The target is the transcriptional regulatory protein CitT from Halalkalibacterium halodurans.

Target sequence: MTKLYKVLIIEDDFRVAQIQEQMVNDHPYFHVISTCRTGGEALDYLSEKAAALDLILLDVYIPDVKGLELLWAIREKFRDVDIMMVTAAKEVDTVQEALRGGIIDYLLKPVQKEVLHQRLDAYVQKRELFGERRQVSQEELDQLRQVQVRVQVGETPLPKGIDRLTLEKVVNALEEAETQGLTAMEGARLIGASRSTVRRYFEYLIHTKKAKAEVNYGDVGRPERRYFLC

Starting nanobody binder, numbered sequentially along the chain: EVQLVESGGGLVQPGGSLTLSCAASGFTFSSYALAWYRQAPGKKRELVAGITSGGSTIYMDSVKGRFTISRDNAKNSVYLQMNSLRAEDTAVYYCAKFGPYWEGLDFDYWGQGTLVTVSS

Structure prediction before any mutation:
Amino acid sequence: MTKLYKVLIIEDDFRVAQIQEQMVNDHPYFHVISTCRTGGEALDYLSEKAAALDLILLDVYIPDVKGLELLWAIREKFRDVDIMMVTAAKEVDTVQEALRGGIIDYLLKPVQKEVLHQRLDAYVQKRELFGERRQVSQEELDQLRQVQVRVQVGETPLPKGIDRLTLEKVVNALEEAETQGLTAMEGARLIGASRSTVRRYFEYLIHTKKAKAEVNYGDVGRPERRYFLC
Amino acid sequence: EVQLVESGGGLVQPGGSLTLSCAASGFTFSSYALAWYRQAPGKKRELVAGITSGGSTIYMDSVKGRFTISRDNAKNSVYLQMNSLRAEDTAVYYCAKFGPYWEGLDFDYWGQGTLVTVSS
Repeated sequence: MTKLYKVLIIEDDFRVAQIQEQMVNDHPYFHVISTCRTGGEALDYLSEKAAALDLILLDVYIPDVKGLELLWAIREKFRDVDIMMVTAAKEVDTVQEALRGGIIDYLLKPVQKEVLHQRLDAYVQKRELFGERRQVSQEELDQLRQVQVRVQVGETPLPKGIDRLTLEKVVNALEEAETQGLTAMEGARLIGASRSTVRRYFEYLIHTKKAKAEVNYGDVGRPERRYFLC
Repeated sequence: EVQLVESGGGLVQPGGSLTLSCAASGFTFSSYALAWYRQAPGKKRELVAGITSGGSTIYMDSVKGRFTISRDNAKNSVYLQMNSLRAEDTAVYYCAKFGPYWEGLDFDYWGQGTLVTVSS
């Protein structure tokens, strides 16, 4: 089981916060544990709970905060929590100042679910490269740049043809297959979907490093790819 | 079909208490935020309290410390405990479910409302 990342949303509009919470919670590895409407609420929450958090989704336009003052307050006191900006603020100076504040990403509202999930996948990939290590090599640092470039070149972590319910079914089928794995045809039979649909889900899981594939050359003629949960 | 049915309204003295209940059906209750709105005569409908699918709560300033929103996912119900009621709390109270994200912010679902009257 990969780590479940804990998210705080700081957003003054309750409807927007609920939408962001749904989008985040639809991701298999993220869960929103709280939302805050104001900078004061956020700082109070962090003073008690920052050690339980991995990631903050932060809006610039919060009623009791001027500009990026909340970002700087968080950076000063809670440096181990990562920050992703999700905001309507698009002024170049604001964006540049936020980037200098050590944020991991800057997303302009309105945010599409597919874009948010792509950026969350990039975050997971970065964290997994460091997860078990105490040190890094130059090759690993270079891999972090390549992951970010690949995601930015337009790989969408959740294409329109992938939904959460079907993805959960695919993961459960791979879990039950354990060391035997599944072909796309076997997965299609188990899930009640087309072979091409199931292959698309398997390839997504490989892309996000939750699955692997091996080629099996059992019989004469056609090699067959088998998929395994990592 | 989404249905939201409010109950618990009535006539109460200033300083009194009421508990509003909202029974929900027709959707996956645990996946959505719920809210209470109110509308006094001649005024616009306003958000009173909200609770996310994860249990986080918000309150309008005038009700903080007096009202408590809660949810029971096993009973598909959301509640509003109202204490220290004042005349200005007199309104029709509506239970609301926000629409799913693919329908946008403009698609909210509402109950029929329950009247709360606080009479001095």

All structures and outcomes here are computational predictions, and none has been tested by experiment.

The first mutant is K97R+W102D+E103Y+G104R, all in the binder's CDR3 loop. The starting design has no reliable placement on the target, so the old residues have no assignable contacts. The mutant scores far above it and becomes the parent sequence. Y103 now lies against target I19, which D102 only grazes, while neither arginine makes a lasting contact. An aromatic ring plausibly suits isoleucine better than glutamate does, but no single mutation can be credited.

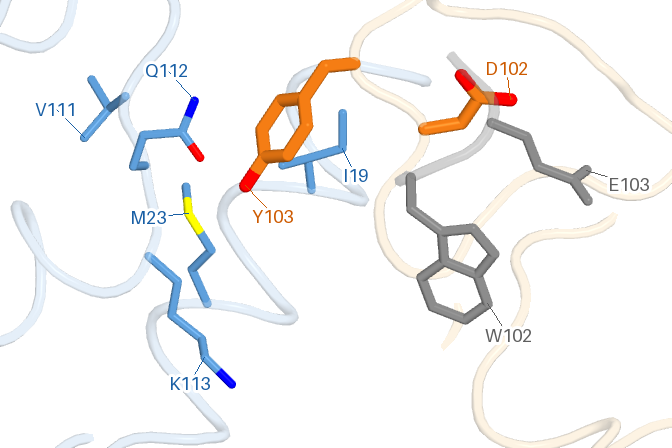
E103Y and W102D are shown with target I19, M23 and V111, with old side chains gray, new ones orange and target residues blue. Here and below, any dashes link polar atoms that lie close in one sampled model; the discussion ignores those that don't recur across predictions.

R97A removes a CDR3 arginine that has no stable partner on the target. This mutation is expected to reduce affinity greatly, and the binder can no longer be placed with confidence. Contacts do not explain the loss; R97 may instead support the shape of the loop.

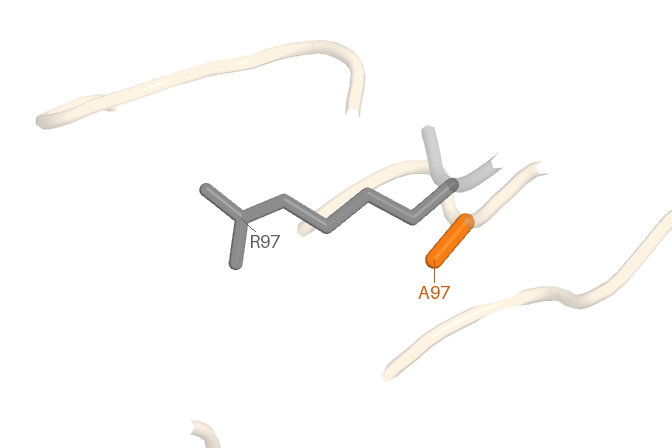
R97A is shown, with no target residue near enough to draw.

S31R+R97A pairs that mutation with one in CDR1, where S31 makes a backbone hydrogen bond to target Q18. The pair scores far below the parent sequence. Again no dependable binding mode emerges, suggesting that R31 cannot make up for losing R97.

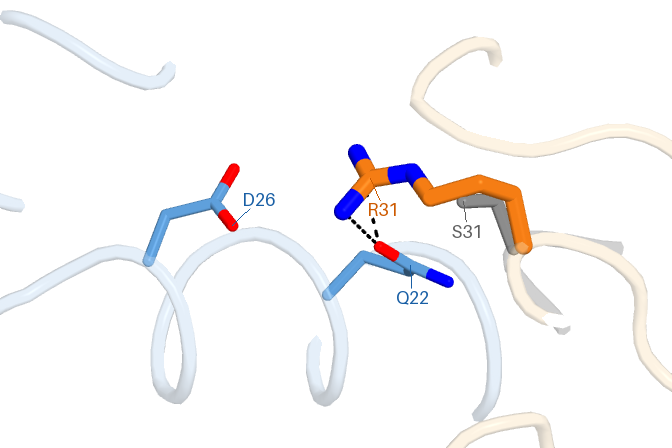
S31R is shown with target Q22 and D26.

S31R+R97A+Y103W additionally enlarges the ring that rests on target I19. By the score, this mutant is far inferior, and its placement is uncertain. Since R97A alone does similar damage, the result says little about its companions.

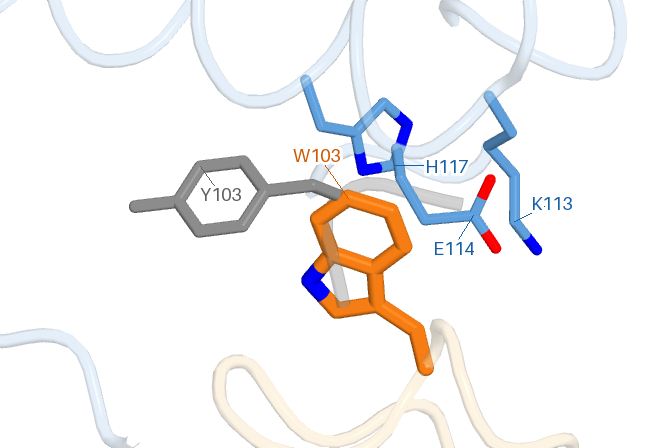
Y103W is shown with target K113, E114 and H117.

S31R+S56T+I58F+R104S spans all three binding loops. S31 has its backbone bond to target Q18, and R104 has no steady partner. In CDR2, S56 hydrogen-bonds to target E21 and T35, while I58 sits against target F14 and R37. The combination is expected to enhance affinity and becomes the parent sequence.

R31 keeps the backbone bond, leans on target Q22 and forms a salt bridge with target D26. T56 retains the bond to E21 and packs against T35. F58 extends its predecessor's coverage to target D13 and A17, and binder Y103 now reaches target P110. The charge pair and broader packing are likely contributors, although their effects cannot be separated.

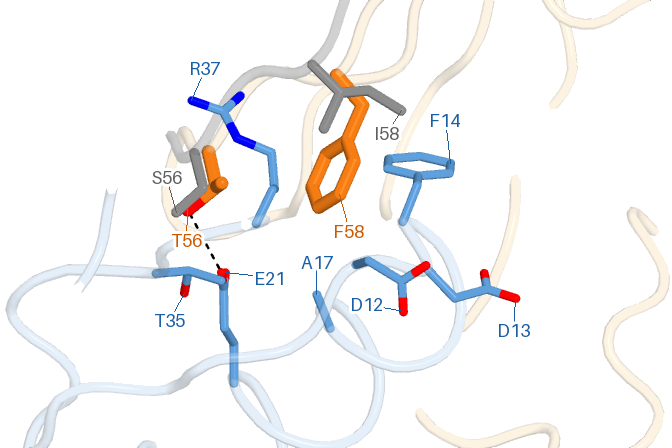
I58F and S56T are shown with target D13, F14, A17, E21, T35 and R37.

D102G+S104R alters the neighbors of binder Y103, of which D102 grazes target I19 and S104 has no consistent contact. It is expected to hurt considerably. G102 engages nothing steadily, and R104 only brushes target E176. Binder L105 gains packing on I19, but binder S53 loses its hydrogen bond to target Q22. Glycine may loosen the loop, or arginine may disturb its seating.

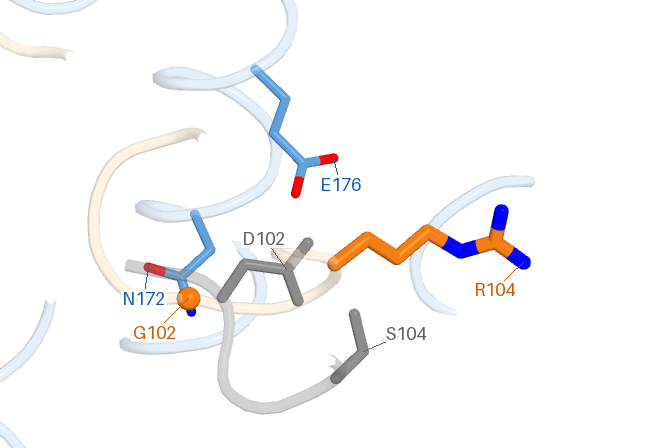
S104R and D102G are shown with target N172 and E176.

D102K+S104K puts lysines at the same peripheral positions. The score falls far below that of the parent sequence. The lysines add no contacts, and binder Y103 loses its packing against target I19 and P110. Positive charges on both sides may displace the ring between them.

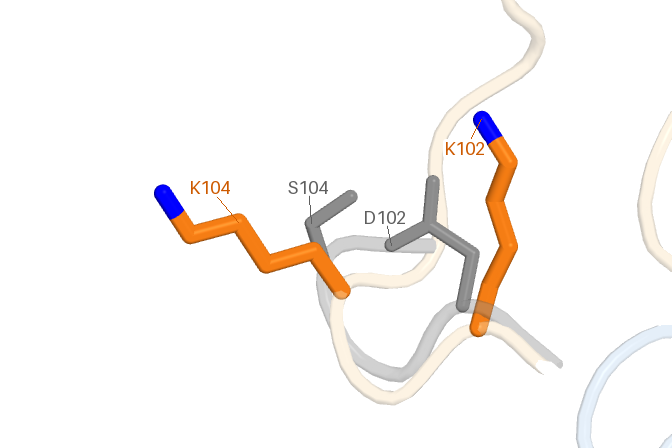
D102K and S104K are shown, with no target residue near enough to draw.

R31K+L34M+I51F+P100L changes the arginine that meets target Q18, Q22 and D26, the CDR1 leucine and CDR2 isoleucine that skim target F14, and the CDR3 proline resting on Q22. A large reduction in affinity is expected. The binder shifts, and K31 pairs with target E175 instead. M34, F51 and L100 keep their predecessors' contacts, but binder S53 loses its bond to Q22 and binder F98 leaves target Q18 and I19. New contacts around target E175 and E176 apparently fail to compensate, though which mutation drives the shift is unclear.

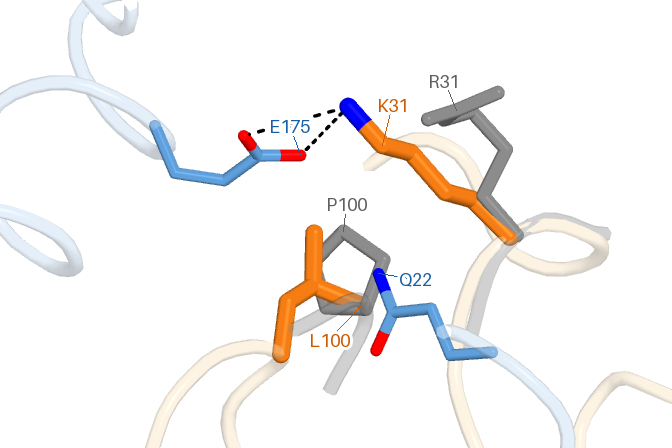
R31K and P100L are shown with target Q22 and E175.

D102S+Y103W replaces the aspartate at the edge of target I19 and the tyrosine lying on target I19, P110 and V111. It scores about level with the parent sequence, which is retained. W103 keeps those contacts, adds target V16 and K109, and hydrogen-bonds to the V111 backbone. S102 still only grazes I19, while binder L47 gains contact with target F14. The contacts do not explain why this richer interface brings no gain.

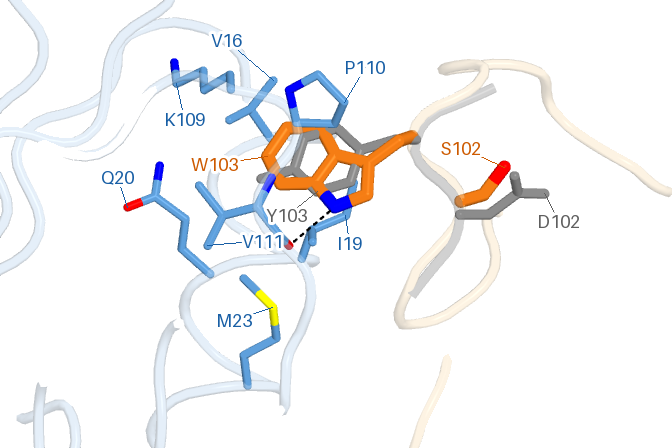
Y103W and D102S are shown with target V16, I19, K109, P110 and V111.

F58R+D102S combines the same serine mutation with replacement of the ring covering target D13, F14, A17 and R37. This mutant is far inferior by the score and has no reliable placement. Because D102S is tolerated alongside Y103W, F58R is the likelier cause: it gives up aromatic packing and would bring a positive charge near target R37.

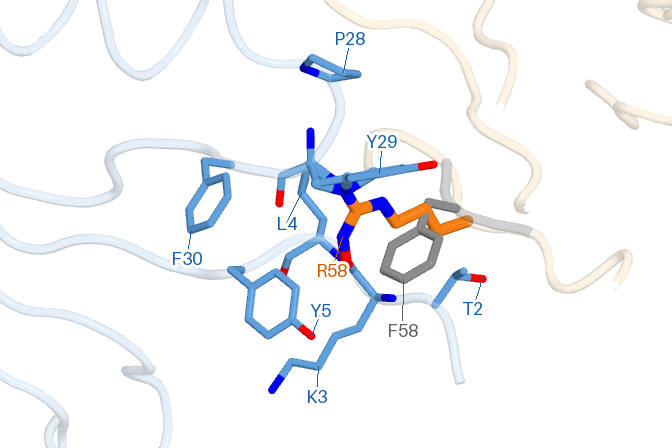
F58R is shown with target L4, Y5, P28, Y29 and F30.

M60A+D102S+Y103W+S104T revisits the pair beside target I19 and also changes framework M60 and CDR3 S104, neither of which steadily touches the target. It scores slightly above the parent sequence and takes its place. W103 again spreads across target V16, I19 and K109 through V111, bonding to the V111 backbone, while S102 remains marginal. A60 and T104 make no lasting contacts, so their small joint benefit is probably indirect.

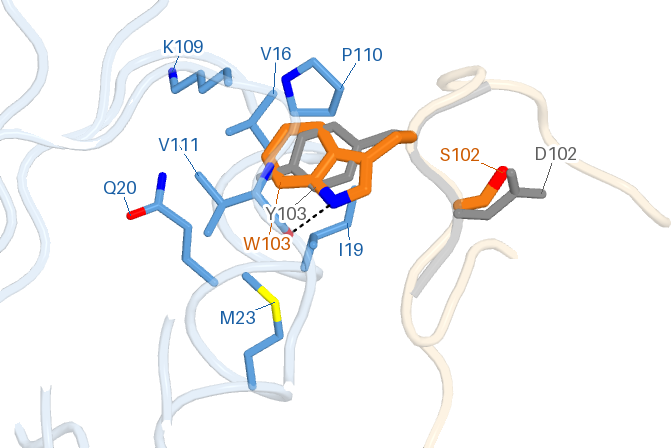
Y103W and D102S are shown with target V16, I19, M23 and K109 through V111.

F58Y+S102E adds a hydroxyl to the ring on target D13, F14, A17 and R37, and replaces the serine grazing target I19. Together they are expected to hurt greatly. Y58 bonds to the backbone of target E11 and gains target D12 but leaves A17, while E102 packs against I19. Binder P100 and Y101 both lose target Q22, and Y101 also loses target M23. The new contacts may draw CDR3 away from its seat on the helix.

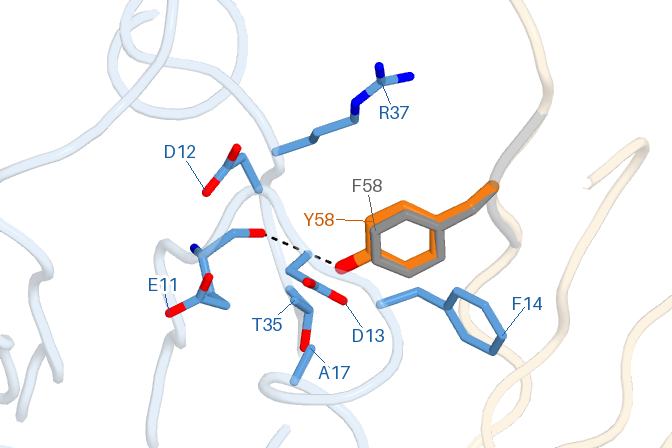
F58Y is shown with target E11, D12, D13, F14, A17 and R37.

T56I+T104S replaces one threonine that bonds to target E21 and touches target T35, and another with no steady partner. The mutant scores below the parent sequence. I56 still touches T35 but lacks a hydroxyl for E21. Binder T52 also loses packing on E21, and binder A33 and A35 lose target F14. Binder R31 gains packing on target Q22 and binder Y101 a bond to target K113, apparently too little to compensate. Since S104 appears in an earlier parent sequence, the missing hydroxyl is the likelier cause.

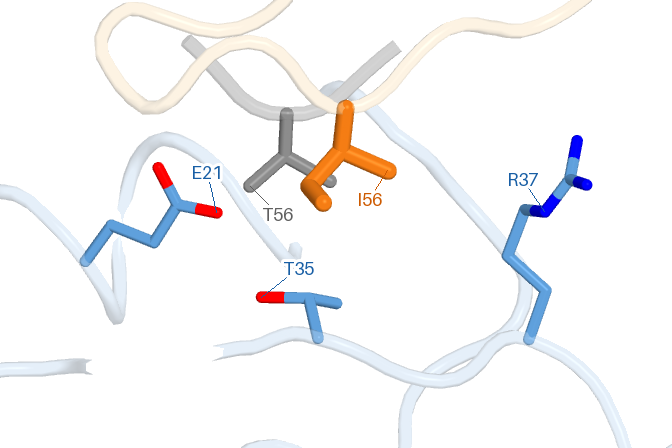
T56I is shown with target E21, T35 and R37.

A33H+L34Q+F98V alters CDR1 and CDR3. A33 fits against target F14 and Q18, L34 skims F14, and F98 covers target R15, Q18 and I19. Affinity is expected to fall sharply, and no trustworthy binding mode remains. Histidine may crowd the helix, valine may leave a gap, and glutamine may unsettle the binder's fold, but these possibilities are not tested separately.

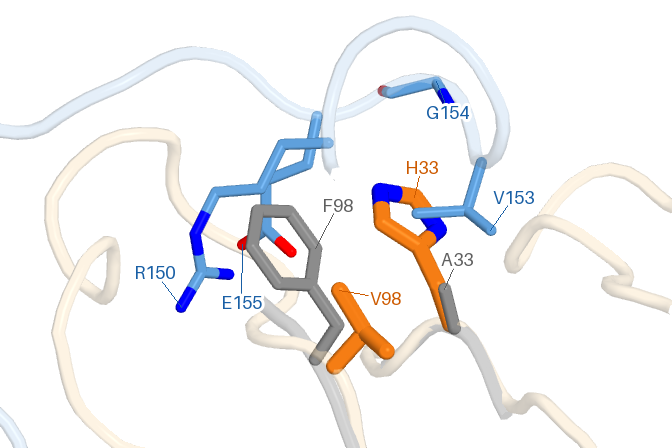
F98V and A33H are shown with target R150, V153, G154 and E155.

The best design carries S31R+S56T+I58F+M60A+K97R+W102S+E103W+G104T relative to the start. It scores far above the starting design, and its interface is predicted with moderate confidence.

Final sequence: EVQLVESGGGLVQPGGSLTLSCAASGFTFSRYALAWYRQAPGKKRELVAGITSGGTTFYADSVKGRFTISRDNAKNSVYLQMNSLRAEDTAVYYCARFGPYSWTLDFDYWGQGTLVTVSS

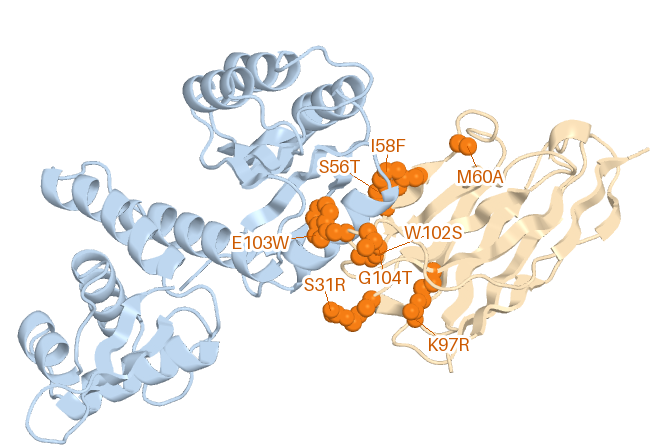
The final complex is shown with the target pale blue, the binder pale orange and side chains that differ from the start as orange spheres.

The predictions favor a binder that covers the target helix from F14 to D26 and reaches the loop at K109 to V111. Aromatic side chains supply much of the packing: binder F58 and F107 around target F14, binder F98 and Y101 along the helix, and tryptophan or tyrosine at binder position 103 between target I19 and the loop. Binder A33 and A35 fit against F14, P100 against target Q22, and L105 against target R15. For polar contacts, the favored designs offer R31 to target D26, and small hydroxyl side chains at positions 52, 53 and 56 to target Q18, E21 and Q22.

The predictions also favor keeping binder R97, despite its lack of steady contact, and small polar residues at 102 and 104. They disfavor alanine at 97. On the weaker evidence of combined mutations, they also disfavor arginine or tyrosine at 58, isoleucine at 56, glycine or glutamate at 102, positive charges flanking 103, and enlarging A33 while shrinking F98.